# Shaping a minibinder against dUTP diphosphatase

The binder covers a patch of dUTP diphosphatase made of a short helix, neighbouring strands and the loops around them. This surface mixes hydrophobic side chains with polar groups and exposed backbone. All structures and binding outcomes here are computed predictions, not measurements.

Target sequence: MKVRGFEVVNETNRKFPGQTISLPIRGDKGSAGYDFFSNETVSIAAGEKHIFWTDVKSYMQEDEVLNIYVRSSIGIKKGLLLCNGTGIIDSSYYSNPGNDGNIGIAIKNFSSEPVTIESGERVAQGVFQKYLVADTDIVANESRVGGVGSTGR

Starting binder, 63 residues: SDDDEEEFEAAAEAAAGGNPELLAEFRRKFRDNGGNLDRVVNFILEQAFQNGMTYDEFKRRAQ

In silico complex, binder last:
């Protein structure tokens, strides 16, 4: 019975085929957040954006979201932040037909220098939370289409 | 954690740039997020940047 968790996306939607994908883990038992790892070594020029494709998808209950936060180790110390603040991954993103729910973490380099992120470095933290809906809950579309997840598209 | 709290205070003071109301808001956000620095980093730095601070200035102040 699946309650909430992480899986590797199917082979056709992987950005890093043939590579062992590390599923998110908590840093310790008291941590509420799951750490996401970079699958690549990349240098991000000053002012430029980069999407860290995780090759990970997440399932959860329909009233839950996975909120994505940048790690303080790269935010405070390197000047890398999420492009649109906090990323939101909802339950309908999982296994969507566009990209199988592949989570992309969209980062911008706000510093004045190139910043290198090494493969295996922790770049973001995800936290499962419940969410509420309005009294007049009108939904524009019945089915999810693709996107990157972390930017709310 | 004690390490998160100490690192948070330094970053929050730097990002607030001497504005006591903004620092108080950062402290509330930190507590509301269980004292977890990762959850507030984007918030405090983006607020500083919206107020005209560069990352380089933030880093100098946070040292």
């Amino acid at each position: 019975m699946k309650v909430r968790g992480f899986e590797v996306v199917n082979e056709t939607n992987r950005k890093f085929p043939g590579q062992t994908i590390s599923l998110p883990i908590r840093g310790d038992k008291g941590s509420a957040g799951y750490d996401f790892f970079s699958n690549e070594t990349v240098s991000i020029a000053a002012g430029e954006k980069h999407i860290f494709w995780t090759d990970v998808k997440s399932y959860m209950q329909e009233d839950e979201v996975l909120n994505i936060y940048v790690r303080s180790s790269i935010g405070i110390k390197k000047g890398l932040l999420l492009c649109n603040g906090t990323g939101i991954i909802d339950s309908s993103y999982y296994s969507n037909p566009g990209n199988d729910g592949n989570i992309g973490i969209a980062i911008k380099n706000f510093s004045s220098e190139p910043v290198t992120i090494e493969s295996g470095e922790r770049v973001a933290q995800g936290v499962f939370q419940k969410y509420l809906v309005a009294d007049t809950d009108i939904v524009a579309n019945e089915s999810r289409v693709g996107g990157v997840g972390s930017t709310g598209r | 954690s004690d390490d998160d709290e100490e690192e948070f205070e330094a970053a929050a003071e730097a990002a607030a740039g001497g504005n006591p109301e903004l620092l108080a808001e950062f402290r509330r956000k930190f507590r509301d997020n269980g004292g977890n620095l990762d959850r507030v980093v984007n918030f405090i730095l983006e607020q500083a940047f919206q107020n005209g601070m560069t990352y380089d200035e933030f880093k100098r102040r946070a040292q």

Every replacement is made in the binder, and each candidate is built on and compared with the current lead, initially the starting design.

## How do L to M at position 37, R to Q at 39 and F to M at 58 fare?

The candidate ranks lower. In helix 3, M37 keeps the leucine's contacts with target S72 and I76, while Q39 trades target V127 for a hydrogen bond to Q125. In helix 4, M58 lets go of target I76, and binder N42 also loses its bond to the target's L82 backbone. These losses may outweigh the gains.

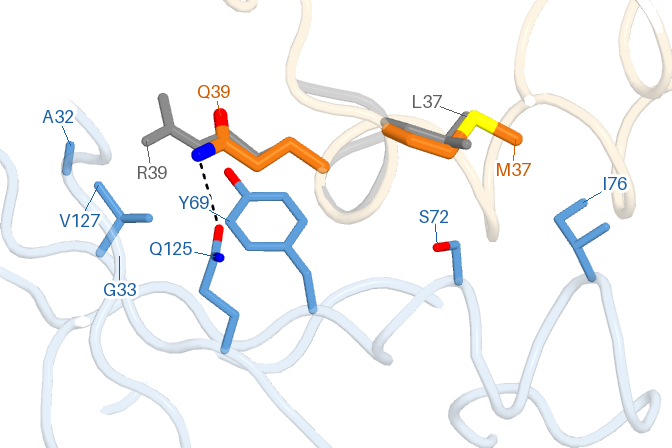
Replacements at 37 and 39 near target Y69, S72, I76 and Q125, with old side chains gray, new ones orange and target residues blue. Here and below, any dashes link polar atoms that lie close in one sampled model; only those that persist from model to model count as bonds in the text.

## What comes of F to W at position 49?

The ranking stays about the same, so F49 remains. Either ring rests against target L81 and F110 from helix 3, suggesting that phenylalanine already covers this hydrophobic spot adequately.

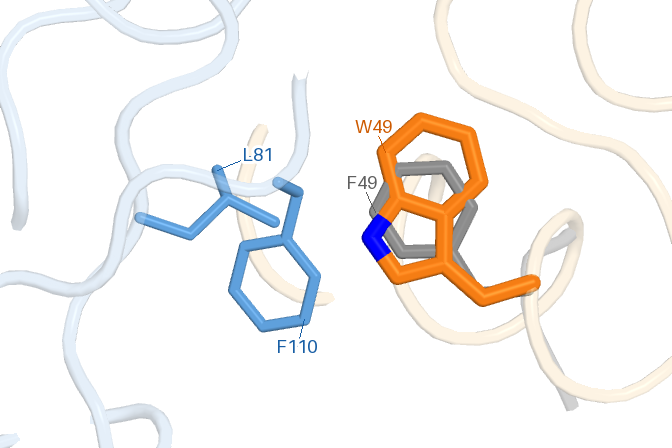
F to W at position 49, beside target L81 and F110.

## What about D to N at position 38 and N to Q at 42?

This candidate ranks higher and becomes the current lead. In helix 3, N38 still hydrogen-bonds to the side chain and backbone of target S72, though no longer to Q125. Q42 keeps the contacts with target L81, L82 and G85, including the L82 backbone bond. Removing a charge or lengthening an amide may help, but neither is tested alone.

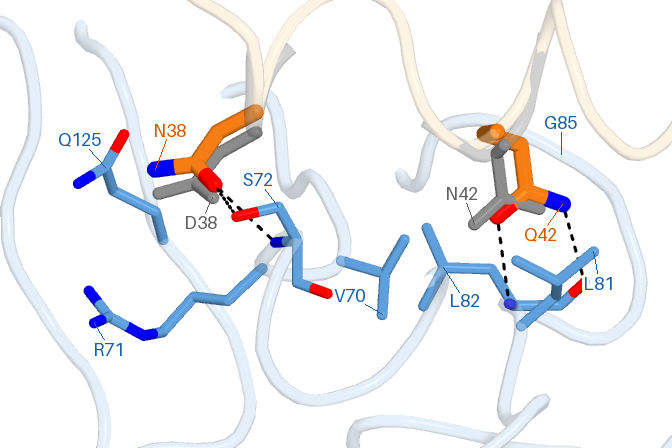
Replacements at 38 and 42, with target R71, S72, L81 and L82.

## How do N to W at position 38, R to H at 39 and Y to W at 55 compare?

Together they rank far lower. W38 abandons target R71 and S72 for Y69, Q125 and V127, while H39 touches only Y69. In helix 4, W55 lies against the target but lacks the tyrosine's hydrogen bonds to the I76, K77 and K78 backbone. Added bulk seems a poor substitute for these bonds.

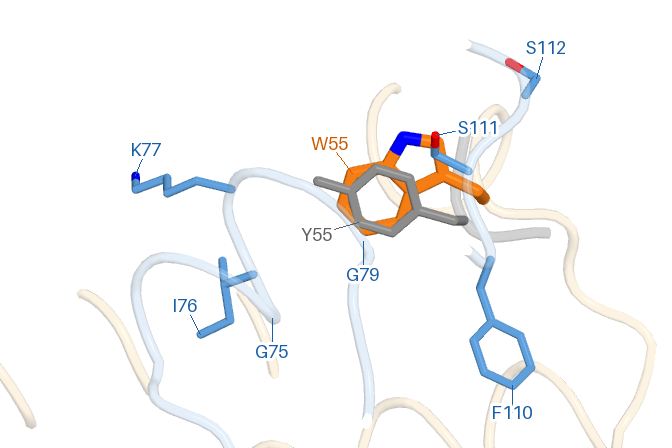
Y to W at position 55, near target I76, K77, G79 and S111.

## What happens with E to L at position 7 and A to L at 11?

These helix 1 replacements rank lower. In the current lead, E7 forms a salt bridge with target K77, which uncharged leucine cannot do. L11 only touches target I76, as alanine already does, so there may be little to offset the loss.

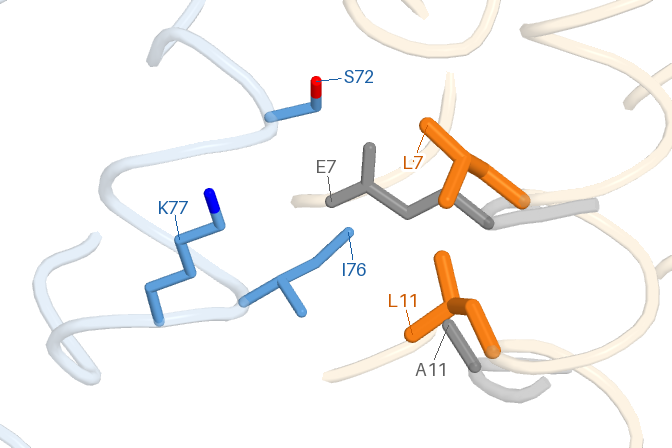
Leucines at 7 and 11, with target S72, I76 and K77.

## How does R to M at position 39 fare?

It ranks higher and is carried forward. From helix 3, methionine meets the same target residues as arginine, Y69 and V127, and an uncharged, flexible chain plausibly suits these hydrophobic neighbours better. Binder N36 also gains a hydrogen bond to target Q125, and N38 now touches that residue.

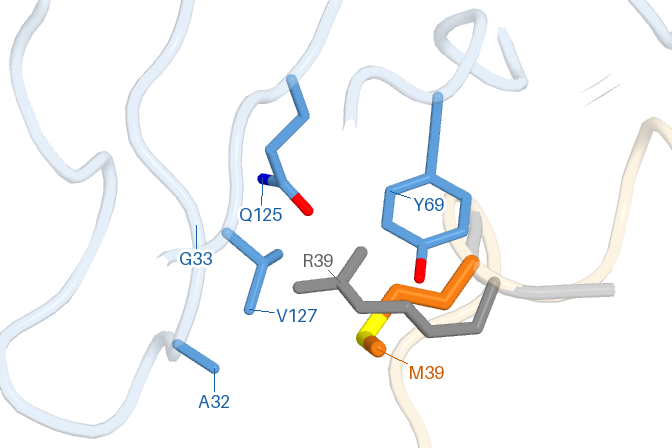
R to M at position 39, beside target Y69, Q125 and V127.

## What does Q to L at position 42 do?

The candidate ranks far lower. Leucine still reaches target L81 and G85 but loses L82, along with the backbone hydrogen bond. As this is the only replacement, it suggests that the amide is an important anchor for helix 3.

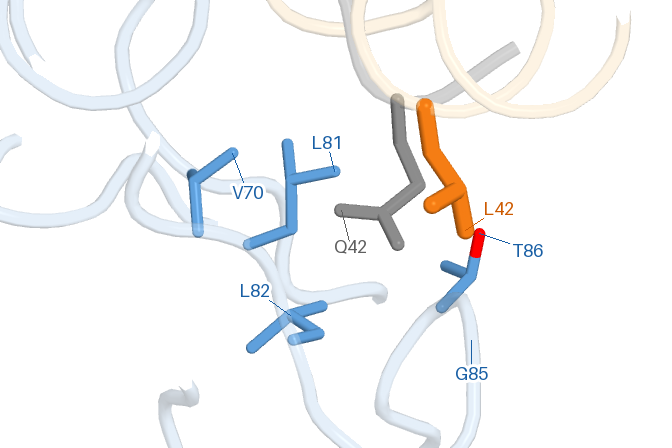
Q to L at position 42, near target L81, L82 and G85.

## What about N to H at position 38, V to A at 41 and Y to F at 55?

The combination ranks lower. H38 preserves the hydrogen bonds to target S72, but the smaller A41 no longer reaches target V70 and G75. F55 keeps the ring contacts while losing the bonds to the target backbone from I76 to G79, having no hydroxyl. Either loss could contribute.

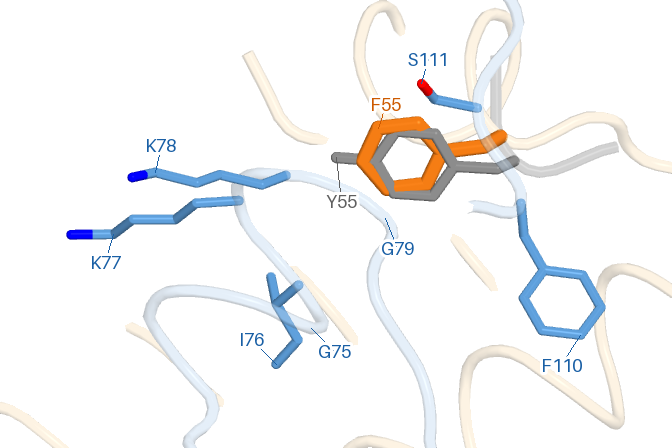
Y to F at position 55, alongside target I76 through G79.

## How do E to L at position 7, V to I at 41 and L to K at 45 fare?

This candidate ranks far lower, and its position on the target cannot be predicted reliably. In the current lead, these sites meet target K77, the V70 to I76 stretch and L81, respectively. A lost salt bridge, crowding at 41 or a charge beside L81 are possible causes.

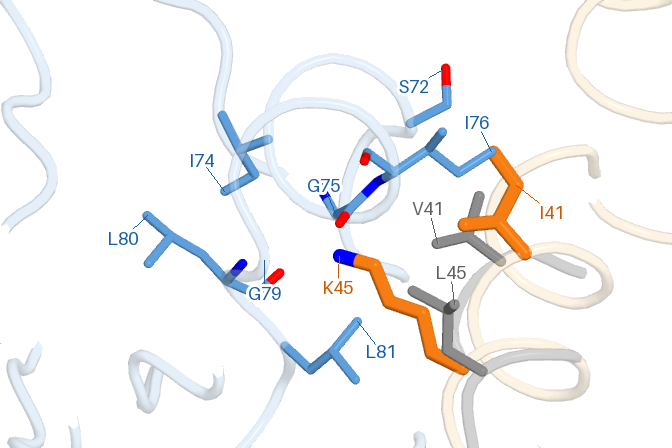
Replacements at 41 and 45, overlaid on the current lead's pose near target G75, I76 and L81.

## What follows from L to M at position 37 and D to I at 56?

The pair ranks far lower. M37 retains target S72 and I76, but I56 in helix 4 only grazes target S112, to which aspartate hydrogen-bonds. Binder V41 also slips from target V70 and G75. The missing bond may matter, though methionine's share is unknown.

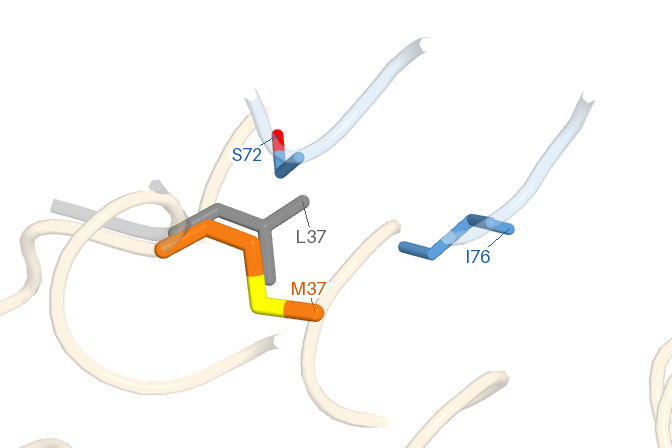
L to M at position 37, beside target S72 and I76.

## How do L to V at position 45 and E to H at 46 compare?

They rank lower. In helix 3, the shorter V45 still meets target L81, while H46 loses the glutamate's faint contact with target G85. Binder N38 also drops its side-chain bond to target S72. These small shifts give no clear explanation.

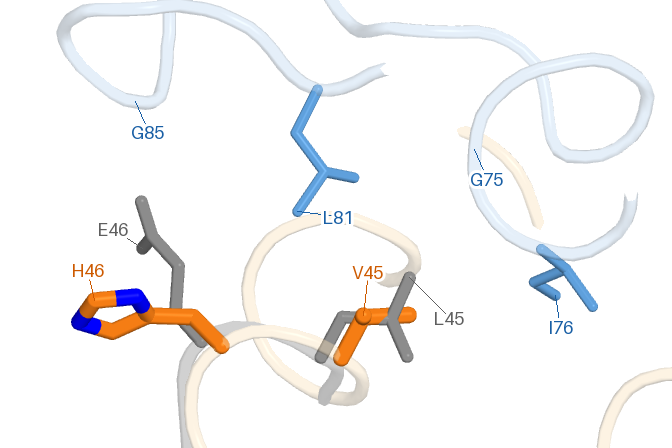
Replacements at 45 and 46, near target L81 and G85.

## What comes of Q to W at position 42, L to M at 45 and Y to V at 55?

The candidate ranks far lower, with no dependable binding arrangement. It removes both the amide that bonds to target L82 and the tyrosine that bonds along I76 to G79, a plausible cause. The effect of M45, at the site facing target L81, cannot be separated.

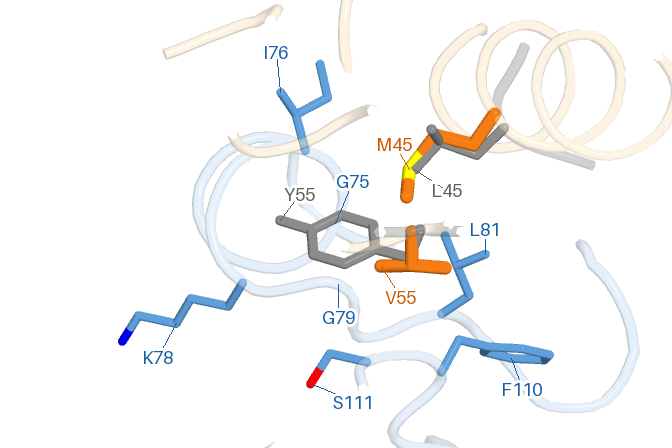
Replacements at 45 and 55, with target I76, G79, L81 and F110.

## What about L to I at position 37, N to H at 51 and A to L at 62?

This candidate ranks higher and takes over as the current lead. I37 keeps target S72 and I76, H51 in helix 3 makes no lasting contact, and L62 in helix 4 just brushes I76. Binder Y55 gains target F110, and E7 picks up a bond to target S72 as N38 loses one. A subtly better fit is possible, but no single replacement can take credit.

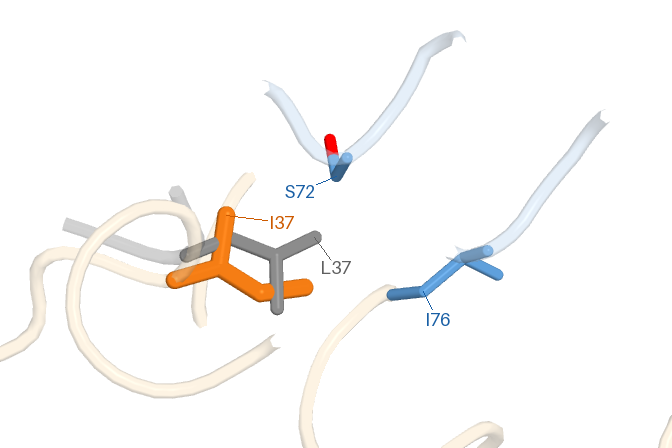
L to I at position 37, beside target S72 and I76.

## What does N to H at position 36 do?

The ranking is essentially unchanged, and N36 stays. This loop residue exchanges a hydrogen bond to target Q125 for contact with target A32, apparently an even trade.

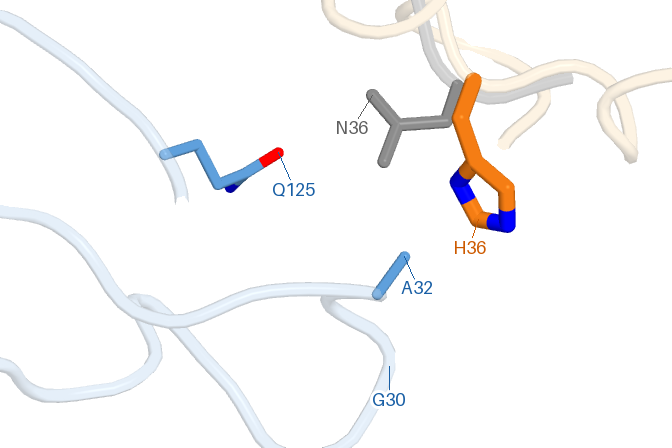
N to H at position 36, near target A32 and Q125.

## How does N to L at position 38 fare?

It ranks lower. Leucine leaves target R71 and the S72 backbone, lying against Y69 and Q125 instead. Binder I37 loses target S72 and I76, and N36 loses its bond to Q125, suggesting that asparagine helps seat this end of helix 3.

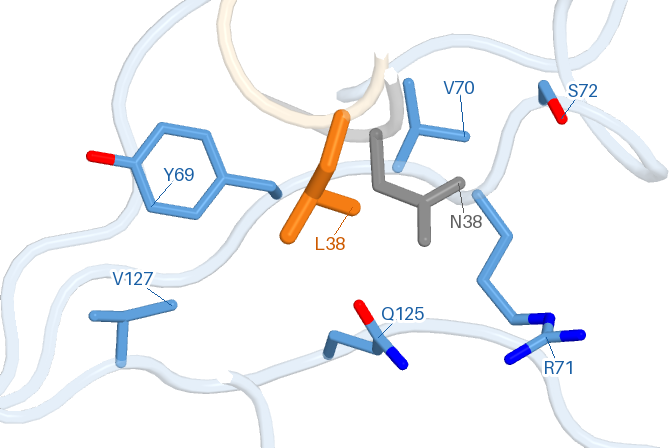
N to L at position 38, among target Y69, R71, S72 and Q125.

## What happens with N to Y at position 36?

The candidate ranks about level with the current lead, which is kept. Tyrosine gives up the bond to target Q125 and only skims target G30. Together with the histidine result, this suggests the bond is dispensable.

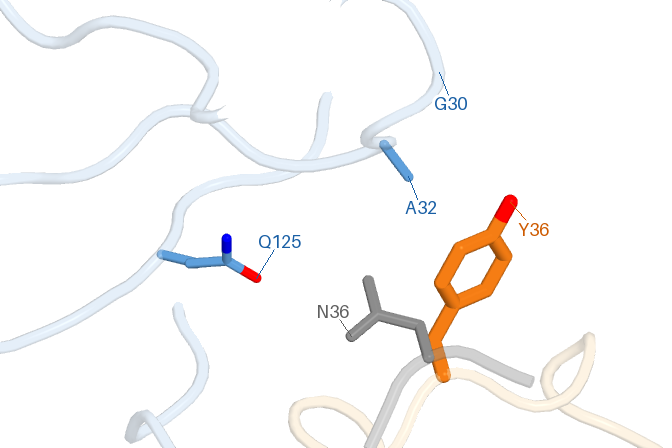
N to Y at position 36, near target G30, A32 and Q125.

## What comes of Y to R at position 55?

It ranks far lower. Arginine still touches target G79, F110 and S111, but its backbone bonding shrinks to I76 alone. Binder K59 also loses its bond to the target's K77 backbone. A flexible, charged chain seems unable to stand in for a rigid ring and hydroxyl.

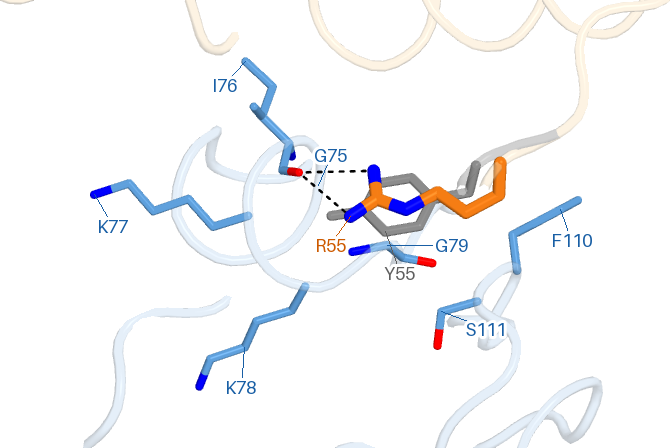
Y to R at position 55, with target I76 through G79, F110 and S111.

## What does this target want from a binder?

The best design carries I37, N38, M39, Q42, H51 and L62. It ranks far higher than the start, with a confidently predicted interface.

Final sequence: SDDDEEEFEAAAEAAAGGNPELLAEFRRKFRDNGGNINMVVQFILEQAFQHGMTYDEFKRRLQ

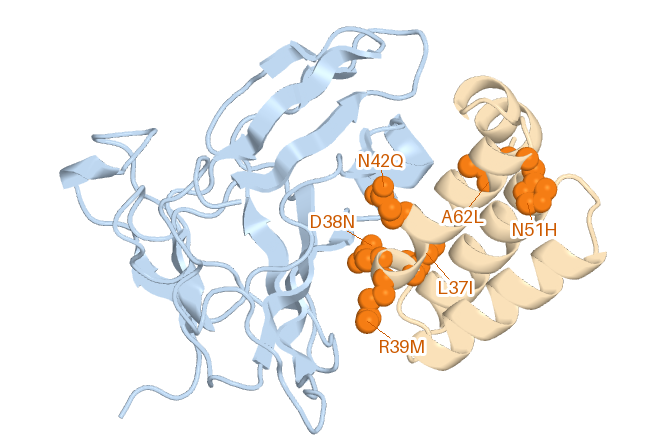
The final complex, with the target pale blue, the binder pale orange and side chains that differ from the start as orange spheres.

The predictions favor polar anchors aimed at exposed target backbone: binder N38 at S72, Q42 at L82, and Y55 along I76 to G79. Around them, they favor hydrophobic side chains: binder I37, V41 and F58 against target I76, M39 against Y69, L45 against L81, and an aromatic ring at 49 against L81 and F110.

Binder E7 and D56, which hydrogen-bond to target S72 and S112, appear worth keeping, though they are only replaced in combinations. Position 36 tolerates both rings tried. The clearest things to avoid, by these predictions, are leucine in place of the amide at 38 or 42, and arginine in place of the tyrosine at 55.